# Reshaping a minibinder against a plant glutathione S-transferase

Let's begin with the surface the binder covers. On this glutathione S-transferase from a flowering plant (Mesangiospermae), several helices and a loop present a broad hydrophobic patch, with charged side chains scattered around it. Our 67-residue minibinder lays two helices and their connecting loop across that patch.

Here is the target: MGDDEEVKVFGMWASPYGRRVELALKLKGIPYEYIEEDLSNKSALLIKHNPVHQKIPVLVHNGKSIPESLVILEYIDETWRNNPILLSQDPYDRAMARFWAKFIDEKILSTTRKVSFTTGKEQEHAIEEVTEQLKLLENEVKGKA

And here is the starting binder: MSGSSFYRLILLLLLAALQDVTSPDSNLSPEQKAKFKALGMRIMKSIEEAMESFERRRRRRRRRRRQ

Predicted structure:
């Protein structure tokens, strides 16, 4: 019965955006098939499932394609409601969660890639920058406790 | 205010983001990786503590209503 449900994730092994989708499915206990893409030679199947941006990740749920990692996370949370939730139903809590998710996407992810894959002074500046960004997040978490 | 779901999303996003820094392919030294692991663990522990505090407050409110 439950084994009939189709859940596929198109991703790439080094992508934090695909990684977050897999973590969400694992947190919810949802089995899925992972499909690795070569971003230098994207498959016809990826382009079929995300013709607008032609990017990973893409979630395919019972043949329906959902692109964009944060959009996918909300879809997962709304589809499998009986598992631990990711987003509160309270409008203010949802807004603040989305604000900090956007901060992670726009600041932390770009800076952690510089930390990981540059050297010298560029890397040193990125280390300082991401450390401050993480402290801002830590202060937010502590202030809510 | 529901704090626990807010923290679950942030924890998940943070874990996904920090895997690049700690991976074998990262240009960081082992010492630098350890420092980022420690910072990430500290933030995750703060998240877990906030989640526990929220659940304690919920349980106290439910007990009062049943009395």
């Amino acid at each position: 019965m439950g084994d009939d449900e189709e859940v596929k994730v198109f991703g790439m092994w080094a992508s934090p955006y695909g990684r977050r989708v897999e973590l969400a499915l694992k947190l919810k206990g949802i089995p899925y098939e992972y499909i690795e893409e070569d971003l230098s030679n994207k498959s016809a199947l990826l382009i079929k499932h995300n013709p607008v941006h032609q990017k990973i990740p893409v979630l395919v749920h019972n043949g329906k394609s959902i692109p964009e990692s944060l959009v996918i996370l909300e879809y997962i949370d709304e589809t499998w409601r009986n598992n631990p939730i990711l987003l509160s139903q309270d409008p203010y809590d949802r807004a603040m969660a989305r604000f900090w998710a956007k901060f992670i996407d726009e600041k932390i992810l770009s800076t952690t890639r510089k930390v990981s894959f540059t050297t010298g002074k560029e890397q040193e500046h990125a280390i300082e920058e991401v450390t401050e960004q993480l402290k801002l997040l830590e202060n937010e978490v502590k202030g809510k406790a | 205010m529901s704090g626990s779901s807010f923290y679950r999303l942030i924890l998940l996003l943070l874990l996904a983001a920090l895997q690049d820094v700690t991976s074998p392919d990262s240009n960081l030294s082992p010492e630098q990786k350890a420092k980022f692991k420690a910072l990430g663990m500290r933030i995750m522990k703060s998240i877990e503590e906030a989640m526990e505090s929220f659940e304690r407050r919920r349980r106290r409110r439910r007990r009062r209503r049943r009395q």

Every structure and every effect on binding here is computed, not measured. We compare each variant with the reference, meaning the best design so far, and mutations carry forward only when a variant becomes the new reference.

## S46I/R57W

We start with S46I/R57W, and predicted affinity decreases. In the binder's second helix, Ile46 rests against target Val141 and Lys142, which serine only grazed, while Trp57 finds no stable partner. The first helix, meanwhile, loses packing against target Arg20 and Val115. Those losses may outweigh the local gain, though we cannot separate the two mutations.

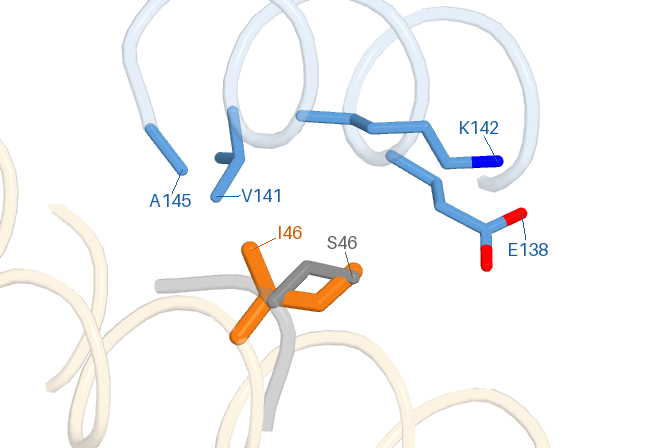
S46I near target Glu138, Val141 and Lys142, with the old side chain gray, the new one orange and target residues blue. These views use one predicted model apiece and draw its polar contacts as dashes; the discussion ignores those that don't recur across predictions.

## S5N/L9S

The S5N/L9S variant is expected to be a weaker binder. In the reference, Ser5 and Leu9 of the first helix meet the target loop from Ile85 to Ser88. The variant cannot be placed reliably, so its contacts are unknown. Putting serine in place of leucine beside target Leu87 plausibly costs hydrophobic packing.

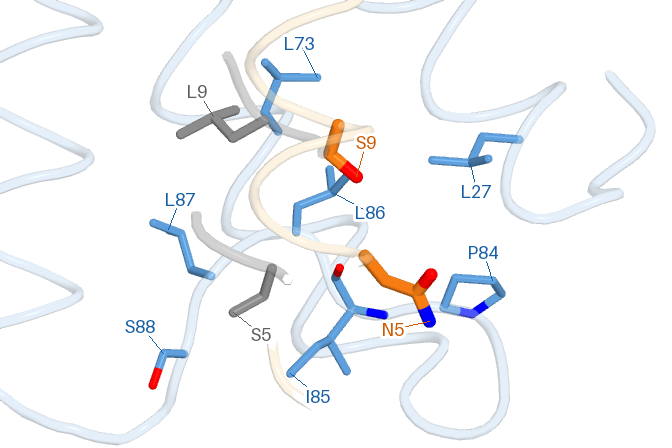
S5N/L9S overlaid on the reference pose, beside target Pro84 through Ser88.

## S26A

With S26A, predicted affinity is essentially unchanged. This residue in the binder's loop now only brushes target Ser116, while its neighbor Asn27 gains a backbone hydrogen bond to target Gln123. The serine hydroxyl appears dispensable.

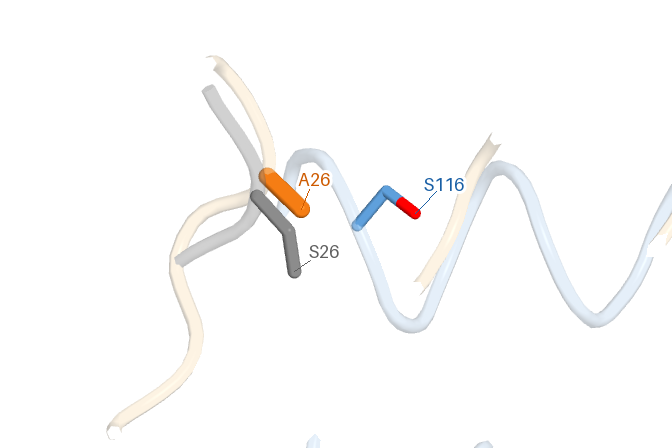
S26A beside target Ser116.

## S2H/F36W

Next comes S2H/F36W, computed to be about neutral. Near the binder's amino terminus, position 2 trades a backbone hydrogen bond with target Asp93 for a hydrogen bond with target Glu140. In the second helix, Trp36 keeps target Val130 but exchanges Val115 and Ile127 for Thr112 and Leu134. The larger ring seems simply to redistribute the packing.

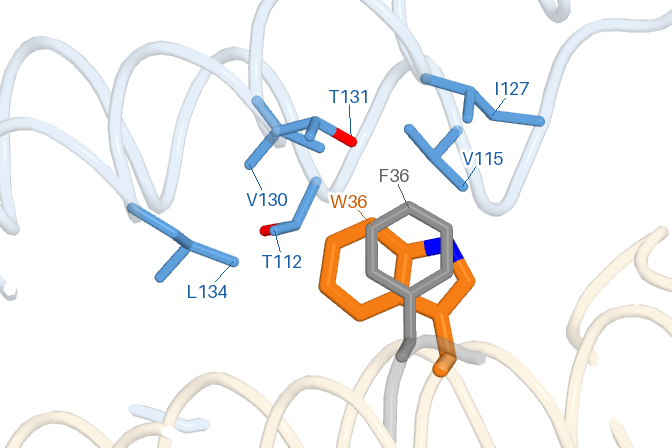
F36W among target Thr112, Val115, Ile127, Val130 and Leu134.

## M1Q

M1Q is expected neither to help nor to hurt. The binder's first residue hardly reaches target Asp93 as methionine and makes no lasting contact as glutamine, suggesting that this tip contributes little.

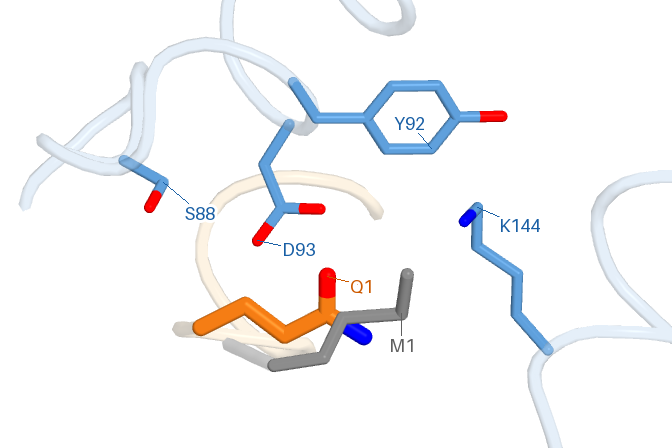
M1Q with target Ser88, Tyr92, Asp93 and Lys144.

## L12I/I47V

Predicted affinity holds steady for L12I/I47V. In the first helix, Ile12 retains target Arg20, Leu23 and Ala24 and adds Leu86. In the second, Val47 still meets target Val141. Both swaps preserve aliphatic character, which probably explains the tolerance.

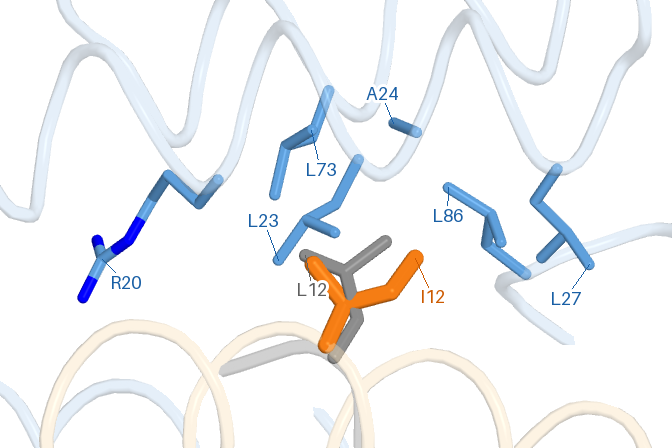
L12I among target Arg20, Leu23, Ala24 and Leu86.

## R57K

R57K makes little difference to predicted affinity. Far along the second helix, lysine keeps the positive charge and forms a hydrogen bond to the backbone of target Ala145, which arginine only skimmed. Such a peripheral bond may gain little over bonding to water.

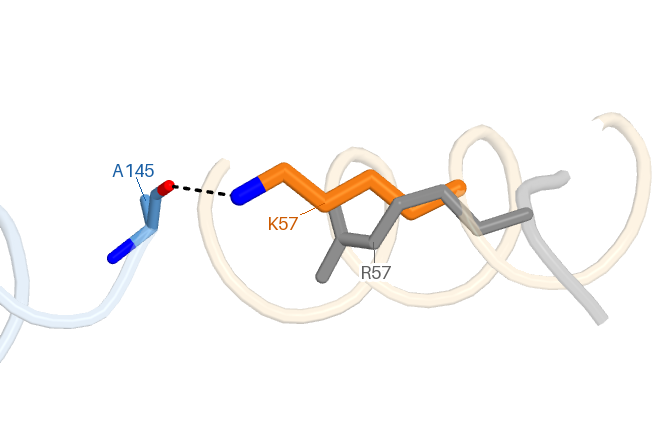
R57K beside target Ala145.

## L12V/Q19L

For L12V/Q19L, the computed effect is roughly neutral. The shorter Val12 keeps target Arg20 but lets go of Leu23 and Ala24. Binder Leu19 lies against target Arg19 without glutamine's hydrogen bond. Binder Leu15 now reaches target Leu23, perhaps compensating in part.

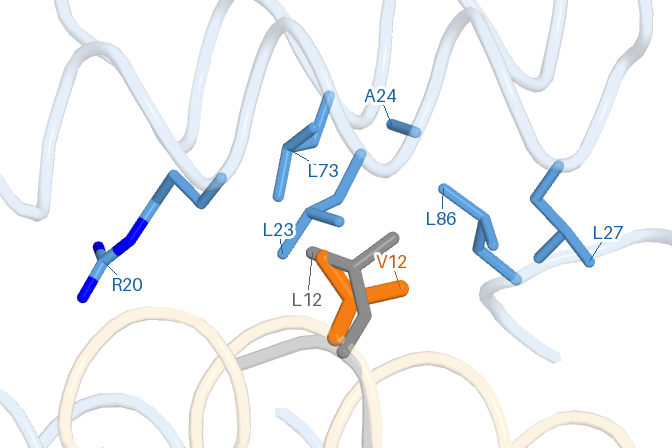
L12V facing target Arg20, Leu23 and Ala24.

## I10M/S46T

With I10M/S46T, predicted affinity increases, and this variant becomes the reference. In the first helix, Met10 keeps target Trp100 and Leu137 but releases Ile104, which binder Leu14 picks up. In the second, Thr46 packs against target Glu138 and Lys142 and hydrogen-bonds to that glutamate, where serine made only glancing contact.

Threonine's pairing of a hydroxyl and a methyl may suit this charged edge, and flexible methionine may let its neighbors settle. We cannot credit either alone.

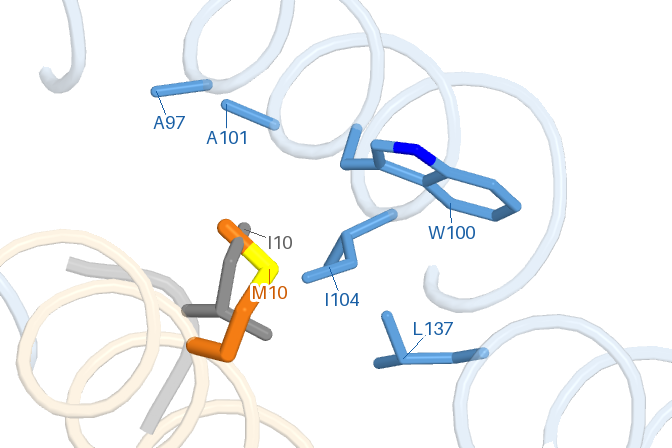
I10M among target Trp100, Ile104 and Leu137.

## A16P/Q19E

The A16P/Q19E variant is expected to be a stronger binder, so both mutations carry forward. Binder Ala16 lay against target Pro16, Arg19 and Arg20. The new proline keeps the first two and adds target Leu23, although a backbone hydrogen bond to target Arg19 disappears. Binder Glu19 replaces glutamine's hydrogen bond to that arginine with a salt bridge.

Proline often disrupts helices, yet here it is accommodated. The gain could come from its ring, the charge pairing, or both.

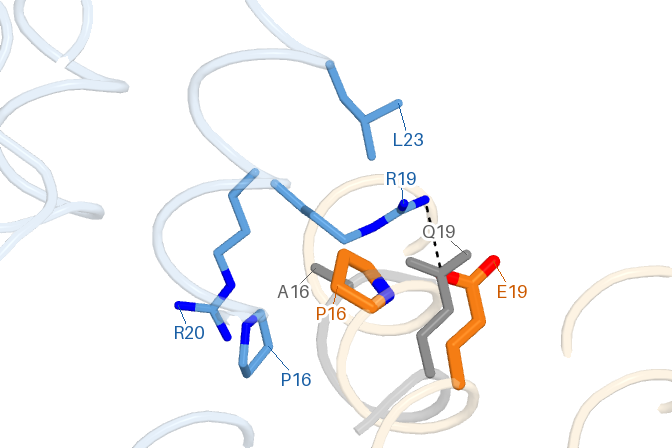
A16P/Q19E facing target Pro16, Arg19, Arg20 and Leu23.

## I47F

I47F is computed to be unfavorable. The ring keeps isoleucine's contact with target Val141 and extends to target Leu137. However, binder Leu14 shifts off Leu137, and binder Phe36 and Ile43 lose target Leu134 and Glu138, respectively. Extra bulk here seems to disturb how both helices sit.

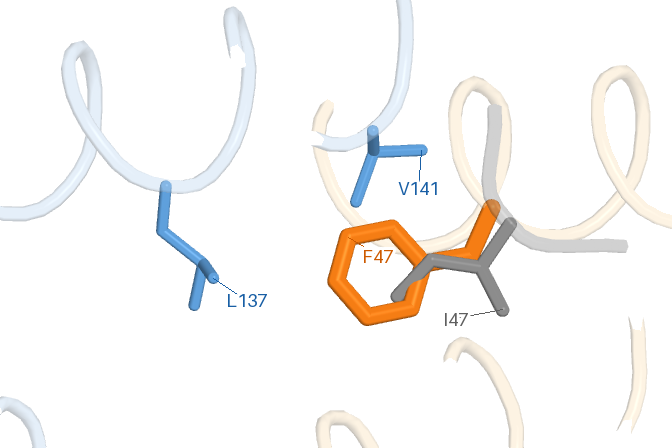
I47F beside target Leu137 and Val141.

## S5L/L9Y

Now consider S5L/L9Y, for which predicted affinity decreases sharply. Leu5 keeps target Ile85 and trades Leu86 for Ser88. Tyr9 presses against target Leu73, Leu86 and Leu87, which leucine only brushed in the reference. Nearby, binder Arg8 loses target Pro84, and binder Leu12 loses target Arg20. The larger pair may wedge the first helix out of position, even while making new contacts.

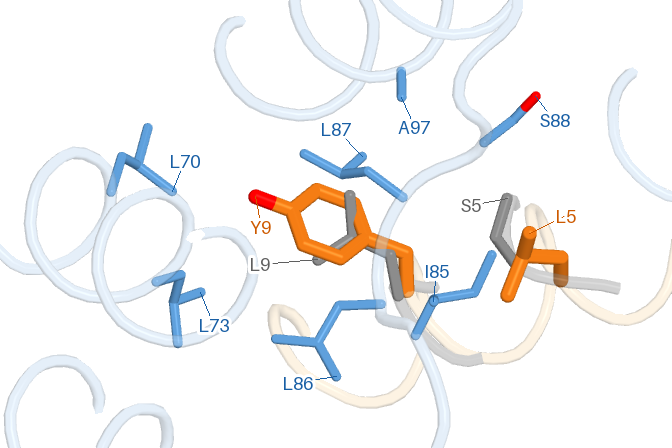
S5L/L9Y against target Leu73 and Ile85 through Ser88.

## L12I/L28M

The L12I/L28M variant is expected to bind about as well as the reference. Ile12 gives up target Leu73 but keeps its other partners. In the binder's loop, Met28 holds target Val115 and loses Ile127. Both sites stay hydrophobic, which may be enough.

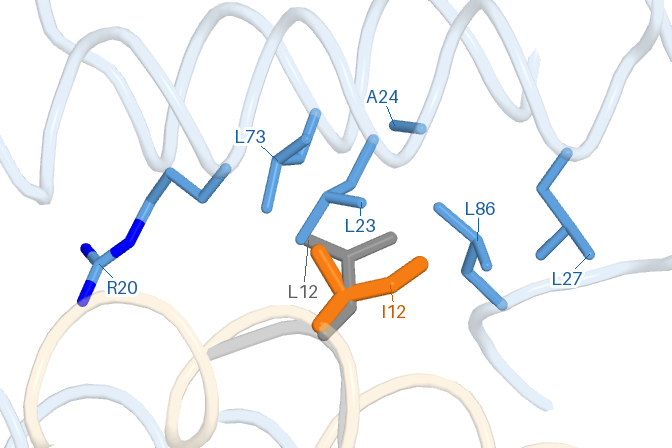
L12I with target Arg20, Leu23, Leu73 and Leu86.

## Y7Q/T46F

Y7Q/T46F is expected to hurt considerably. In the first helix, Gln7 preserves tyrosine's packing and hydrogen bond with target Val141 but loses Lys144. Phe46 adds target Ala145 to threonine's partners, while farther away binder Leu12 and Val21 lose packing. Removing one ring and adding another may tilt the binder, but either mutation could dominate.

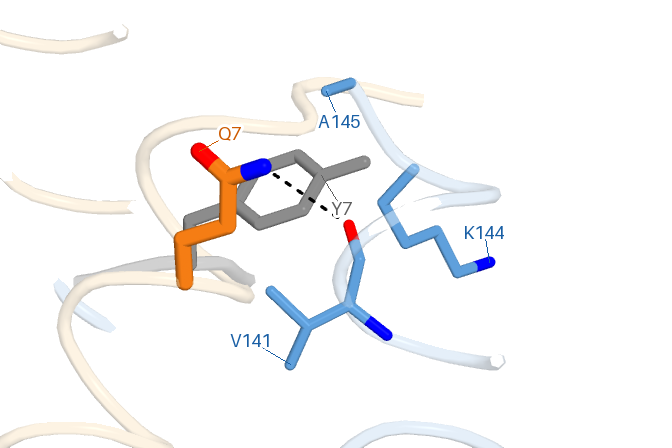
Y7Q near target Val141, Lys144 and Ala145.

## I43V

I43V is computed to be favorable and joins the reference. Valine is one carbon smaller, and this second-helix position now scarcely reaches target Leu134 and Glu138, where isoleucine packed. Binder Leu14 gains target Ile108 and Leu134, and binder Ser5 gains target Leu87, although some other contacts lapse.

This mutation comes alone, so it earns the credit. Its own contacts don't explain the gain; perhaps trimming it lets the first helix seat better.

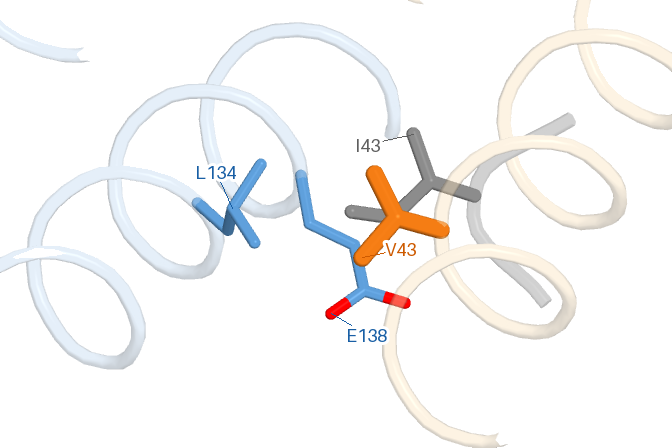
I43V beside target Leu134 and Glu138.

## S5A/D20M

S5A/D20M leaves predicted affinity about where it was. Ala5 meets target Ile85, Leu86 and Leu87 just as serine did. At the other end of that helix, Met20 exchanges a salt bridge with target Arg113 for packing against target Thr112, Arg113 and Phe117, apparently an even trade.

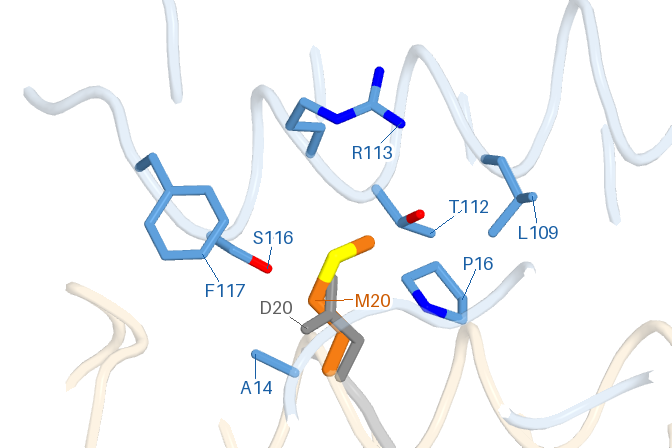
D20M among target Thr112, Arg113 and Phe117.

## A17I

For A17I, we see no clear change in predicted affinity. The larger first-helix side chain keeps target Leu109 and adds Thr112. Elsewhere, binder Asp20 loses its salt bridge, and binder Leu14 and Leu18 leave target Leu134, so gains and losses may cancel.

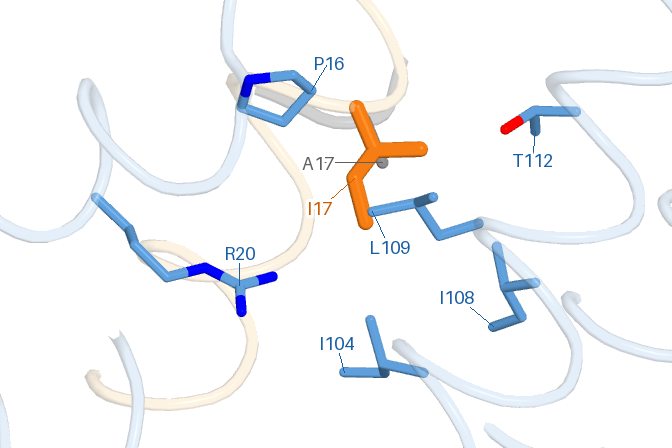
A17I near target Ile108, Leu109 and Thr112.

## F36L

F36L is computed to be neutral overall. Leu36 stays on target Val130 and releases Leu134, which binder Val43 now contacts. Since phenylalanine, tryptophan and leucine all appear in comparable variants, hydrophobic character may matter more here than exact shape.

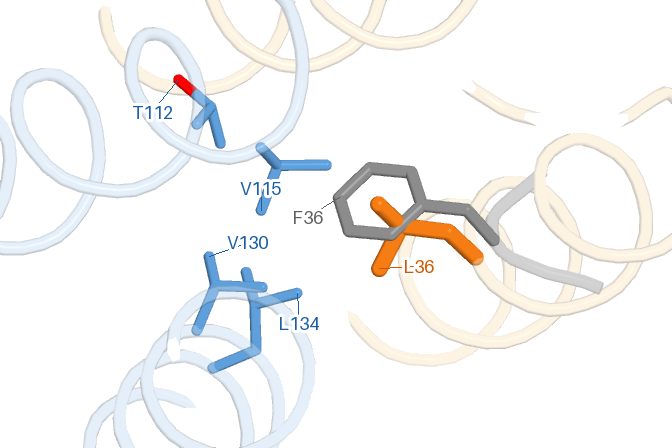
F36L beside target Val130 and Leu134.

## Y7Q/R8I

The Y7Q/R8I variant is expected to be a much weaker binder. Binder Arg8 lay along target Leu27, Pro84 and Leu86 and hydrogen-bonded to the backbone of Ile85. Isoleucine hardly reaches that site, and its side chain cannot make the bond. Gln7 also loses tyrosine's packing against target Val141. The first helix may thus lose two anchors, though their shares are unresolved.

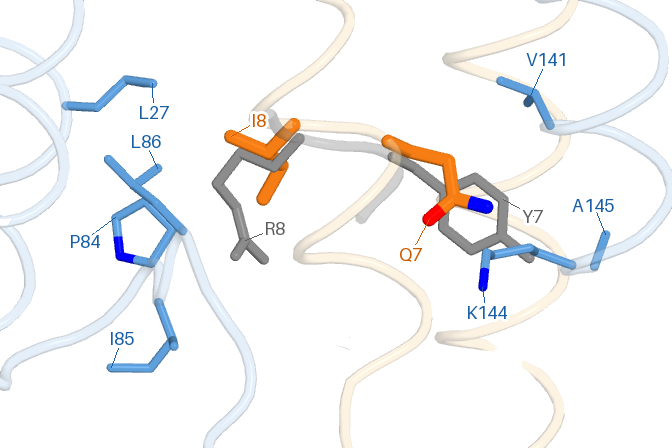
Y7Q/R8I with target Leu27, Pro84, Ile85, Leu86 and Val141.

## The design with I10M/A16P/Q19E/I43V/S46T

Our best design overall carries these five mutations and is expected to be a much stronger binder than the start, with a confidently modelled interface.

Its sequence is: MSGSSFYRLMLLLLLPALEDVTSPDSNLSPEQKAKFKALGMRVMKTIEEAMESFERRRRRRRRRRRQ

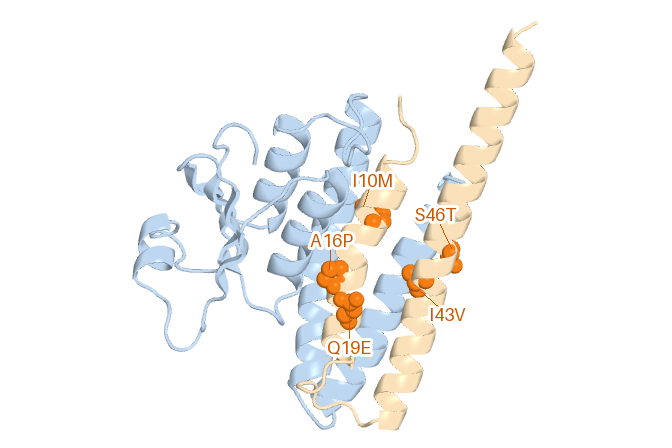
The whole final complex, with the target pale blue, the binder pale orange and the mutated side chains as orange spheres.

## What this target wants from a binder

The predictions favor a first helix with a continuous hydrophobic face. Binder Phe6, Met10, Leu13 and Leu14 cover the patch around target Trp100, Ile104 and Leu137, while an aliphatic residue at binder position 12 meets target Arg20. Near target Arg19, the binder's Pro16 and Glu19 are favored as a pair, although their salt bridge to the target does not persist in the final model.

At the start of that helix, the predictions favor serine or alanine at position 5, tyrosine at 7, arginine at 8 and leucine at 9. This evidence comes from paired mutations, so the individual preferences remain inferences.

The binder's loop holds the region around target Ser116 through Asn27, which is never varied. Along the second helix, modest sizes suffice: a hydrophobic residue at 36, valine at 43, threonine at 46 (introduced with Met10), and isoleucine or valine at 47. Binder Arg42 adds a salt bridge to target Glu138.

What should we avoid? The predictions disfavor a phenyl ring at binder position 47, and they disfavor the variants that put large hydrophobic residues at 46, enlarge position 5 while replacing Leu9, or exchange Tyr7 for glutamine. On this surface, a new contact seems worthwhile only if the rest of the binder stays well seated.